# Designing a nanobody against a VapC toxin

How do you grip a surface that is both greasy and charged? Our site, on a type II toxin-antitoxin VapC family toxin from Spirochaetaceae, mixes leucines and valines with arginines, a lysine and an aspartate. A binder has to cover the hydrocarbon without stranding the polar groups.

Here is the target: MKYLFDTDSISTLLRSRPPRGLVDRISSVPASDQFISTITILEITYGAYKSPIPHKYLDFLERVVLPRVRVLDFDETAARMAGRIRADREREGRPIAPFDLQIAGIARANGCIVVTGNTRHFEGIAGLETENWIR

And here is our starting nanobody: EVQLVESGGGLVQPGGSLRLSCAASGRTSSLFRMGWFRQAPGQEREFVALILLFFGDTDYSDSAKGRFTISRDNAKNTVYLQMNSLKPEDTGVYFCAALGAGPDFGWYWGQGTQVTVSS

Modelled complex:
């Protein structure tokens, strides 16, 4: 089982008291089956440089996240899948936020389950499973 | 692998103080969080205090806030819990805990040290 964390899910490790369930699940899954996307790198980097203490968030990425997980690109296959998801969602009257769309495309392209606290954001996307590890 | 060794427990009167120590050894460079949990007989292990190594942020349980102080000595790979104004309800086994990143990801636990607060 391959798992792709969204930004909010993986970022809860930076809380002073991270969710017990999240730590236990990360520990139990082989590191080779754990992923983040380049979207998460973008979002953490953006948040760091908006912060008065960028090094806290950049060091979190470099010292905590990247030594554990692999990084997946928003490549051509992911982009084609995201384009189809976007068109389907607009036809249904249920638009999807751009970063969620890109994460969904990456997950579909790589056969990943999306780990997210916002499972409703991904509801009804064909061939996409989600899990909530934060609760 | 990471090993944690606690010390400093003992018997103390209500209102007294104790200082617990936890020394980490082994692959300690991956540790990003350390702290203390405690367990009274017949109860579940409960959170007391945590510190984010390298960032310095601390967090305390409601019962510890204002009375206990967690601190670190990075040169010795050691964290401390200064416990002041101790009460009988603070009695229990105090466990050091550490959270590792990367290949060593997961919680590591010490053997525990007994703290007894009684008249």
């Amino acid at each position: 089982m391959k798992y792709l964390f969204d930004t909010d899910s993986i970022s809860t490790l930076l809380r002073s008291r991270p969710p017990r369930g999240l730590v236990d699940r990360i520990s139990s899954v082989p590191a080779s089956d754990q992923f983040i996307s380049t979207i998460t790198i973008l979002e953490i980097t953006y948040g760091a440089y908006k912060s008065p203490i960028p090094h806290k968030y950049l060091d979190f990425l470099e010292r905590v996240v990247l030594p554990r997980v692999r990084v997946l690109d928003f490549d051509e296959t992911a982009a084609r899948m995201a384009g189809r998801i976007r068109a389907d969602r607009e036809r249904e009257g249920r638009p999807i936020a751009p970063f969620d769309l890109q994460i969904a495309g990456i997950a579909r392209a790589n056969g990943c389950i999306v780990v997210t606290g916002n499972t409703r954001h991904f509801e009804g996307i064909a061939g996409l499973e989600t899990e909530n590890w934060i609760r | 692998e990471v090993q944690l060794v606690e010390s400093g427990g003992g018997l103390v009167q209500p209102g007294g103080s104790l200082r617990l120590s936890c020394a980490a050894s082994g692959r300690t460079s991956s540790l990003f969080r350390m702290g203390w949990f405690r367990q009274a007989p017949g109860q579940e292990r409960e959170f007391v205090a945590l510190i984010l190594l390298f960032f310095g942020d601390t967090d305390y349980s409601d019962s510890a806030k204002g009375r206990f102080t967690i601190s670190r000595d990075n040169a010795k790979n050691t964290v401390y819990l200064q416990m002041n104004s101790l009460k009988p309800e603070d009695t229990g086994v105090y466990f050091c805990a550490a959270l590792g990143a990367g290949p060593d990801f997961g919680w590591y636990w010490g053997q525990g040290t007994q703290v007894t607060v009684s008249s």

Numbering runs sequentially along each chain, without an antibody scheme. Every structure and every verdict on binding comes from computation, not measurement. Each mutant is built on, and compared with, the best design so far, which I call the template.

## 1. Arg33His/Ala101Ile/Phe105Glu

When we introduce Arg33His/Ala101Ile/Phe105Glu, predicted binding is greatly weakened. In the template, CDR1's Arg33 hydrogen-bonds to the target backbone at Leu13, Arg15 and Ser16. In CDR3, Ala101 touches target Val64, and Phe105 nestles against target Leu13, Val23, Ile26 and Arg68. The mutant has no reliable pose. A charge in that greasy patch is plausibly costly, but we cannot separate the mutations.

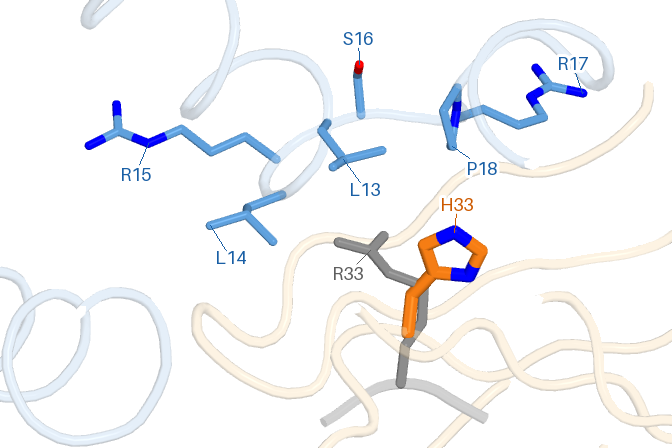
Arg33His near target Leu13, Arg15 and Ser16, with the old side chain gray, the new one orange and target residues blue. Here and below, any dashes link polar atoms that lie close in one sampled model; the text counts only contacts that most of the models share.

## 2. Phe55Tyr

In the Phe55Tyr variant, predicted recognition of the target is far better. This CDR2 ring moves from target Lys56 and Asp59 to target Ile53, His55 and Lys56. Perhaps the hydroxyl suits a partly polar edge, although no hydrogen bond appears. This becomes our template.

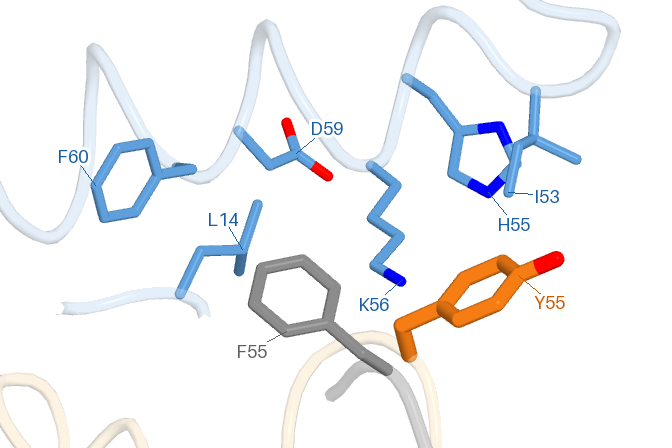
Phe55Tyr among target Ile53, His55, Lys56 and Asp59.

## 3. Tyr55Asn/Gly106Tyr

Honestly, Tyr55Asn/Gly106Tyr looks like a big step backward in the prediction. We remove the ring lying against target Ile53, His55 and Lys56, and add bulk where CDR3's Gly106 only grazes target Ser27. Either could explain why the model finds no convincing pose.

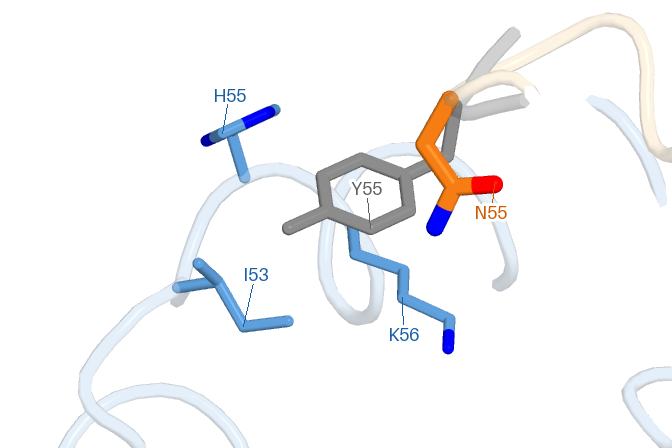
Tyr55Asn laid onto the earlier pose, beside target Ile53, His55 and Lys56.

## 4. Phe32Ile

Phe32Ile is predicted to bind far less avidly than the template. CDR1's Phe32 rests on target Val64, and with isoleucine no trustworthy pose emerges. Both side chains are hydrophobic, so I suspect the ring's shape or reach matters.

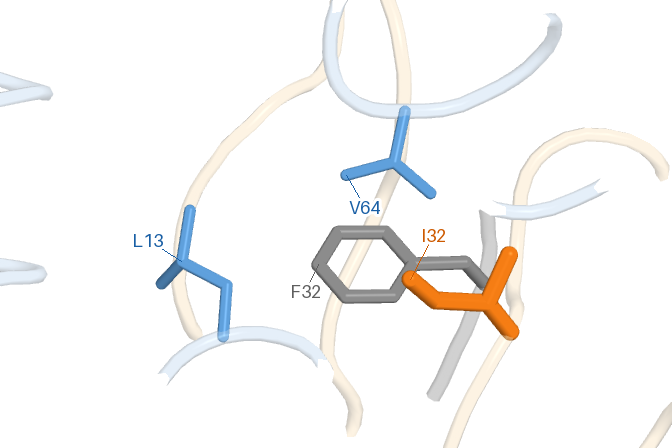
Phe32Ile near target Leu13 and Val64.

## 5. Ala101Gly

Ala101Gly is expected to leave the binder less able to bind. Without its methyl, position 101 hardly reaches target Val64. Binder Gly102 gains a backbone hydrogen bond to that valine, and Pro103 meets target Pro67. But binder Phe54 leaves target Asp59, and Phe105 loses its backbone bond to target Ser27. Here the trade apparently does not pay, so we keep alanine.

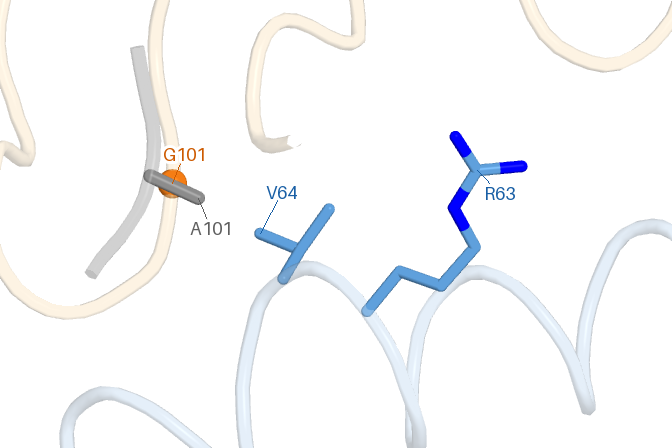
Ala101Gly beside target Arg63 and Val64.

## 6. Ser29Arg/Leu31Phe

Engineered into the template, Ser29Arg/Leu31Phe tightens predicted binding. Neither CDR1 position touches the target steadily, before or after, so the contacts offer no explanation. We carry both forward.

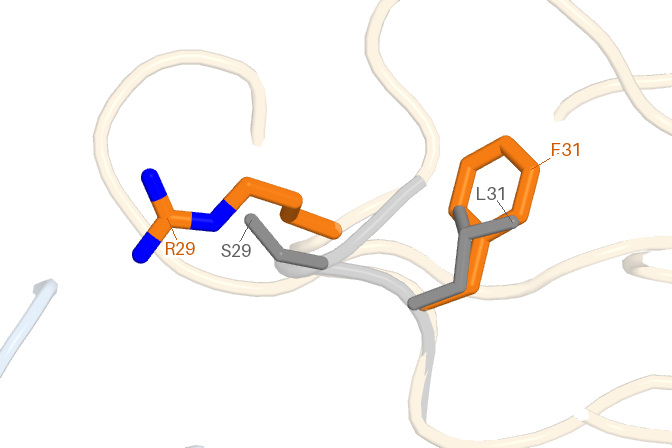
Ser29Arg/Leu31Phe, with no target residue close enough to draw.

## 7. Leu52Tyr

When Leu52Tyr enters this template, modelled binding falls sharply. The CDR2 tyrosine keeps leucine's contact with target Leu14 and adds target Lys56. However, binder Phe54 loses target Phe60, and binder Asp59 loses its hydrogen bond to target Ser16. In this setting the larger ring may unsettle its neighbors, and we leave it out.

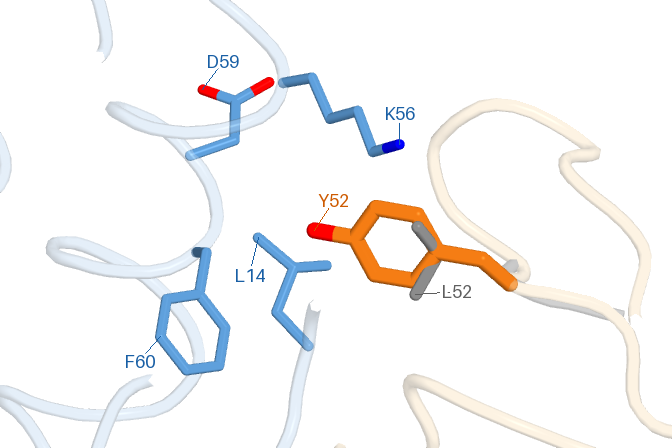
Leu52Tyr near target Leu14, Lys56 and Phe60.

## 8. Arg33Tyr

In the Arg33Tyr variant, computed recognition is much poorer, with no dependable pose. Binder Arg33 now bonds to the target backbone at Leu14, Arg15 and Ser16 while lying against Pro18. Its guanidinium can serve several carbonyls at once, which a lone hydroxyl presumably cannot replace.

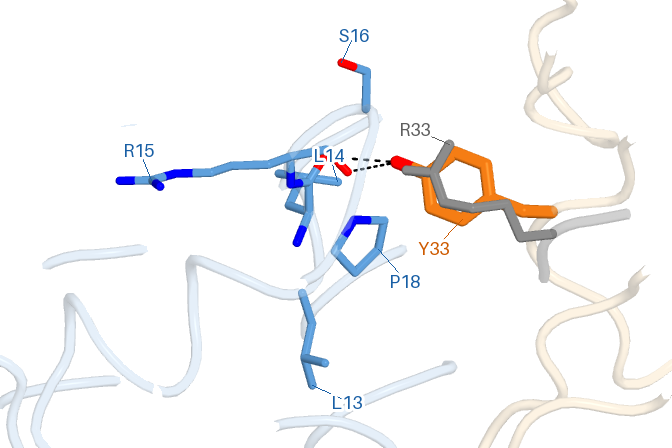
Arg33Tyr beside target Leu14, Arg15, Ser16 and Pro18.

## 9. Gly102Gln/Pro103Leu/Phe105Tyr

Frankly, the prediction for Gly102Gln/Pro103Leu/Phe105Tyr is a major setback, and the pose is uncertain. In the template, the backbones of binder Gly102 and Pro103 hydrogen-bond to target Arg68. Replacing them may reshape that turn, while tyrosine brings a hydroxyl to Phe105's largely nonpolar patch. We cannot apportion the blame.

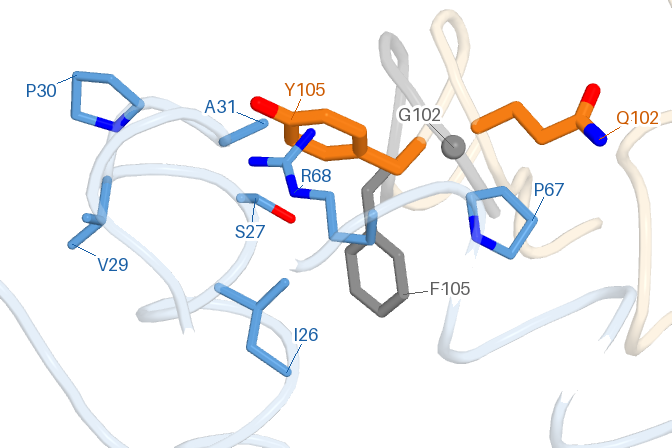
Phe105Tyr and Gly102Gln laid onto the earlier pose, near target Ile26, Ser27, Pro67 and Arg68.

## 10. Phe32Tyr/Leu99Glu

Phe32Tyr/Leu99Glu is expected to bind much less avidly. The template's Phe32 covers target Val64, and its CDR3 Leu99 covers target Val23. Both replacements bring polar groups to hydrocarbon, so either may be why the model cannot settle on a pose.

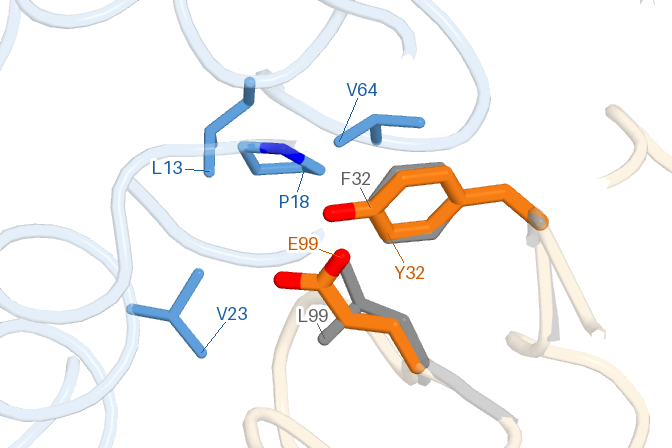
Phe32Tyr/Leu99Glu laid onto the earlier pose, near target Val23 and Val64.

## 11. Arg29Ser/Leu52Tyr/Ala101Gly

Arg29Ser/Leu52Tyr/Ala101Gly is predicted to leave the binder better able to bind, and becomes the template. The restored Ser29 bonds through its backbone to target Arg63. Tyr52 again touches target Leu14 and Lys56, but now also hydrogen-bonds to the lysine's backbone. Gly101 eases off target Val64 as Gly102 bonds to it. Binder Phe32 gains target Leu13 and Pro103 gains target Pro67, though Arg33 loses its bond to target Ser16.

Notice that Leu52Tyr and Ala101Gly each scored worse alone. Their value seems to depend on the surrounding loops.

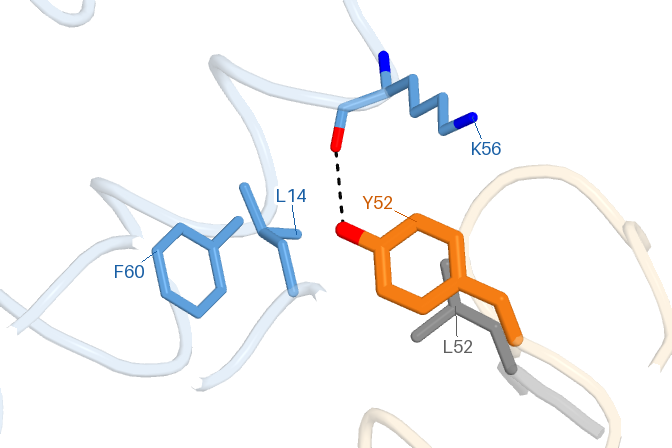
Leu52Tyr beside target Leu14, Lys56 and Phe60.

## 12. Arg33Phe/Phe54Leu

Built into the template, Arg33Phe/Phe54Leu severely loosens predicted binding, leaving no credible pose. Phenylalanine cannot supply Arg33's hydrogen bonds, and leucine shrinks a CDR2 ring that spans target Asp59, Phe60, Arg63 and Val64. Both losses may contribute.

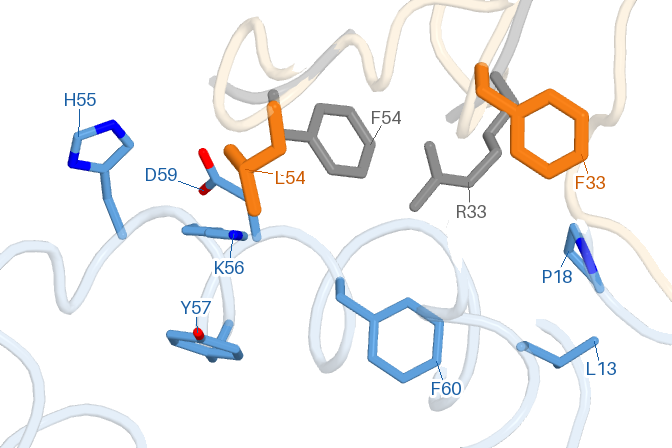
Phe54Leu/Arg33Phe laid onto the earlier pose, near target Leu13, Pro18, Asp59 and Phe60.

## 13. Phe54Leu/Gly101Ala

When we introduce Phe54Leu/Gly101Ala, computed binding is much weaker. Leu54 keeps target Asp59 and Arg63 but misses Phe60 and Val64. Ala101 regains target Val64, and binder Tyr55 finds hydrogen bonds to target His55 and Asp59. Yet the Ser29 and Tyr52 hydrogen bonds vanish, along with Phe32's contact on target Leu13. Either mutation could be responsible.

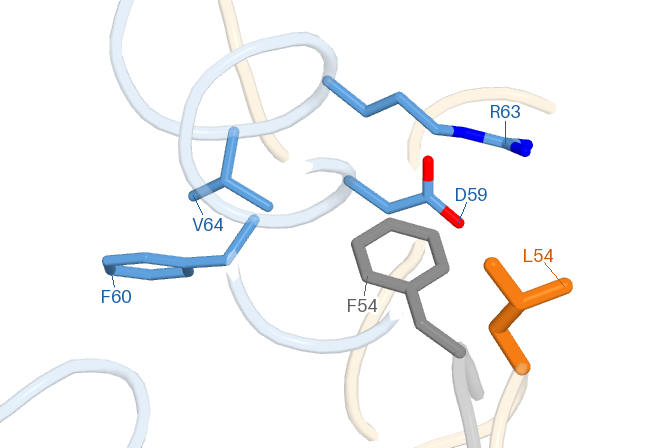
Phe54Leu against target Asp59, Phe60, Arg63 and Val64.

## 14. Phe31Leu/Gly100Ser

In the Phe31Leu/Gly100Ser variant, modelled recognition is better, and we keep both mutations. Neither position, in CDR1 or CDR3, makes steady target contact before or after. Elsewhere, binder Ser30 gains a hydrogen bond to the backbone of target Arg63, while Leu99 leaves target Val23. The effect is probably indirect, through loop shape.

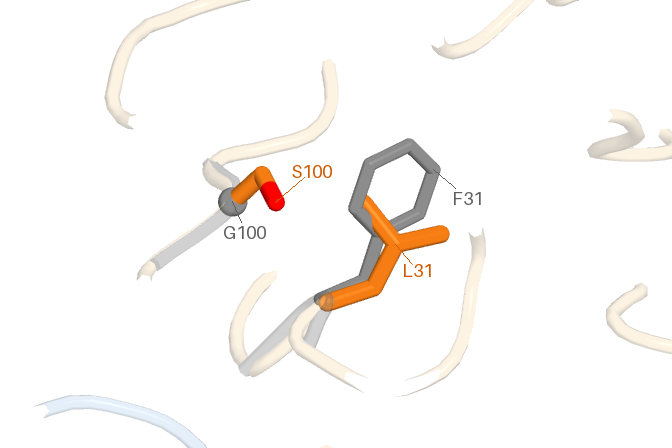
Phe31Leu/Gly100Ser, with no target residue within drawing distance.

## 15. Tyr52Leu/Thr58Pro

Honestly, Tyr52Leu/Thr58Pro looks like a step backward computationally. Leucine still touches target Leu14 and Lys56 but cannot bond to the lysine's backbone. Position 58 stays clear of the target, though proline could distort CDR2. Binder Tyr55 gains target His55 and Leu99 regains target Val23, apparently without compensating.

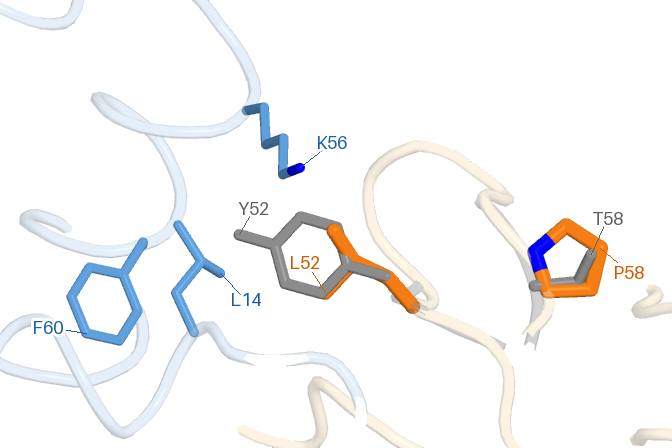
Tyr52Leu/Thr58Pro, shown with target Leu14, Lys56 and Phe60.

## 16. Ser29Asp/Gly101Ala

Ser29Asp/Gly101Ala is predicted to bind far less avidly. Ala101 again meets target Val64, but binder positions 29 and 30 both let go of target Arg63. As in mutant 13, Phe32 loses target Leu13 and Tyr52 loses its hydrogen bond. That recurrence hints that the methyl disturbs this arrangement, though neither mutant isolates it.

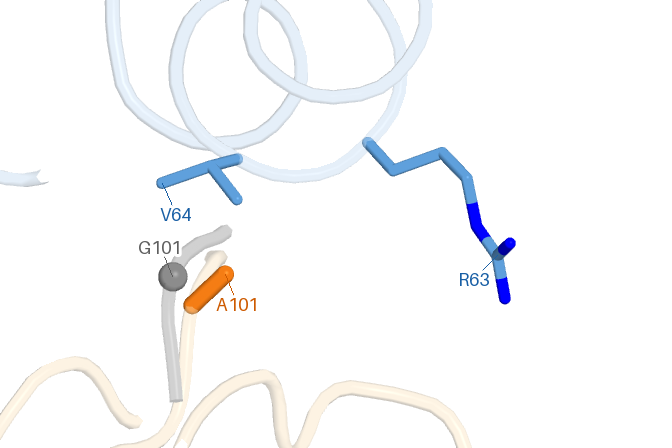
Gly101Ala next to target Arg63 and Val64.

## 17. Tyr55Trp

Tyr55Trp is expected to leave the binder much less able to bind. The indole keeps target Lys56 but trades Ile53 for Leu14. Binder Tyr52 loses both packing and hydrogen bonding with target Lys56, and Arg33 swaps its bond to target Leu14 for one to Ser16. The bigger ring seems to intrude on its neighbors.

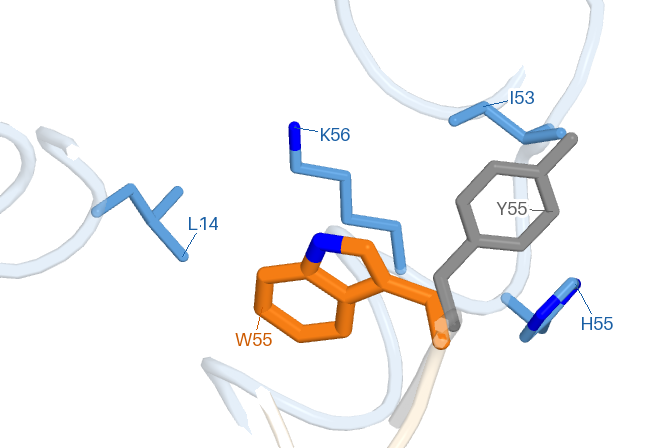
Tyr55Trp among target Leu14, Ile53, His55 and Lys56.

## What this target wants

Our best design is mutant 14, which differs from the start by Leu52Tyr/Phe55Tyr/Gly100Ser/Ala101Gly. Its interface is confidently modelled, and its predicted binding is far better than the starting nanobody's.

Here is its sequence: EVQLVESGGGLVQPGGSLRLSCAASGRTSSLFRMGWFRQAPGQEREFVALIYLFYGDTDYSDSAKGRFTISRDNAKNTVYLQMNSLKPEDTGVYFCAALSGGPDFGWYWGQGTQVTVSS

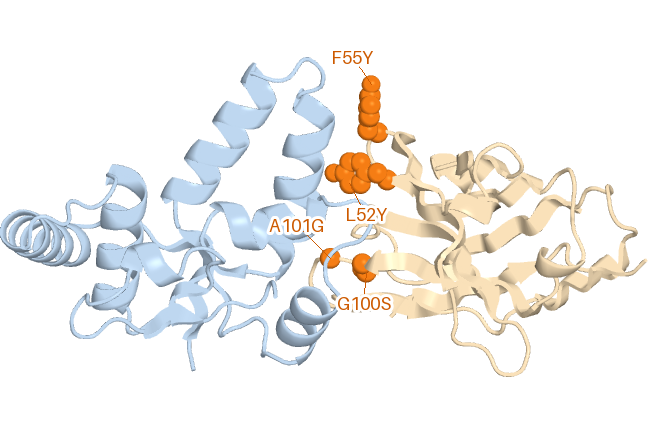
The final complex, with the target pale blue, the binder pale orange and side chains that differ from the start as orange spheres.

The predictions favor phenylalanines on the hydrophobic patches: binder Phe32 on target Leu13 and Val64, Phe54 on target Phe60 and Val64, and Phe105 among target Leu13, Val23 and Ile26. Only Phe32 is tested alone.

They also favor hydrogen bonds to the target's backbone, from Arg33 to Leu14 and Arg15, from Tyr52 to Lys56, and from Ser30 to Arg63. At binder position 55, tyrosine outperforms both phenylalanine and tryptophan. Binder Asp57 and Asp59 form salt bridges with target Lys56 and Arg17, respectively, although neither aspartate is ever mutated.

In CDR3, the models prefer keeping the Gly102 and Pro103 turn against target Arg68. Gly101 and Tyr52 are favored in combination, alongside Ser29, rather than singly. Finally, they advise against replacing Arg33, shrinking the contact rings, enlarging Tyr55, or bringing charge to the greasy patch around target Val23.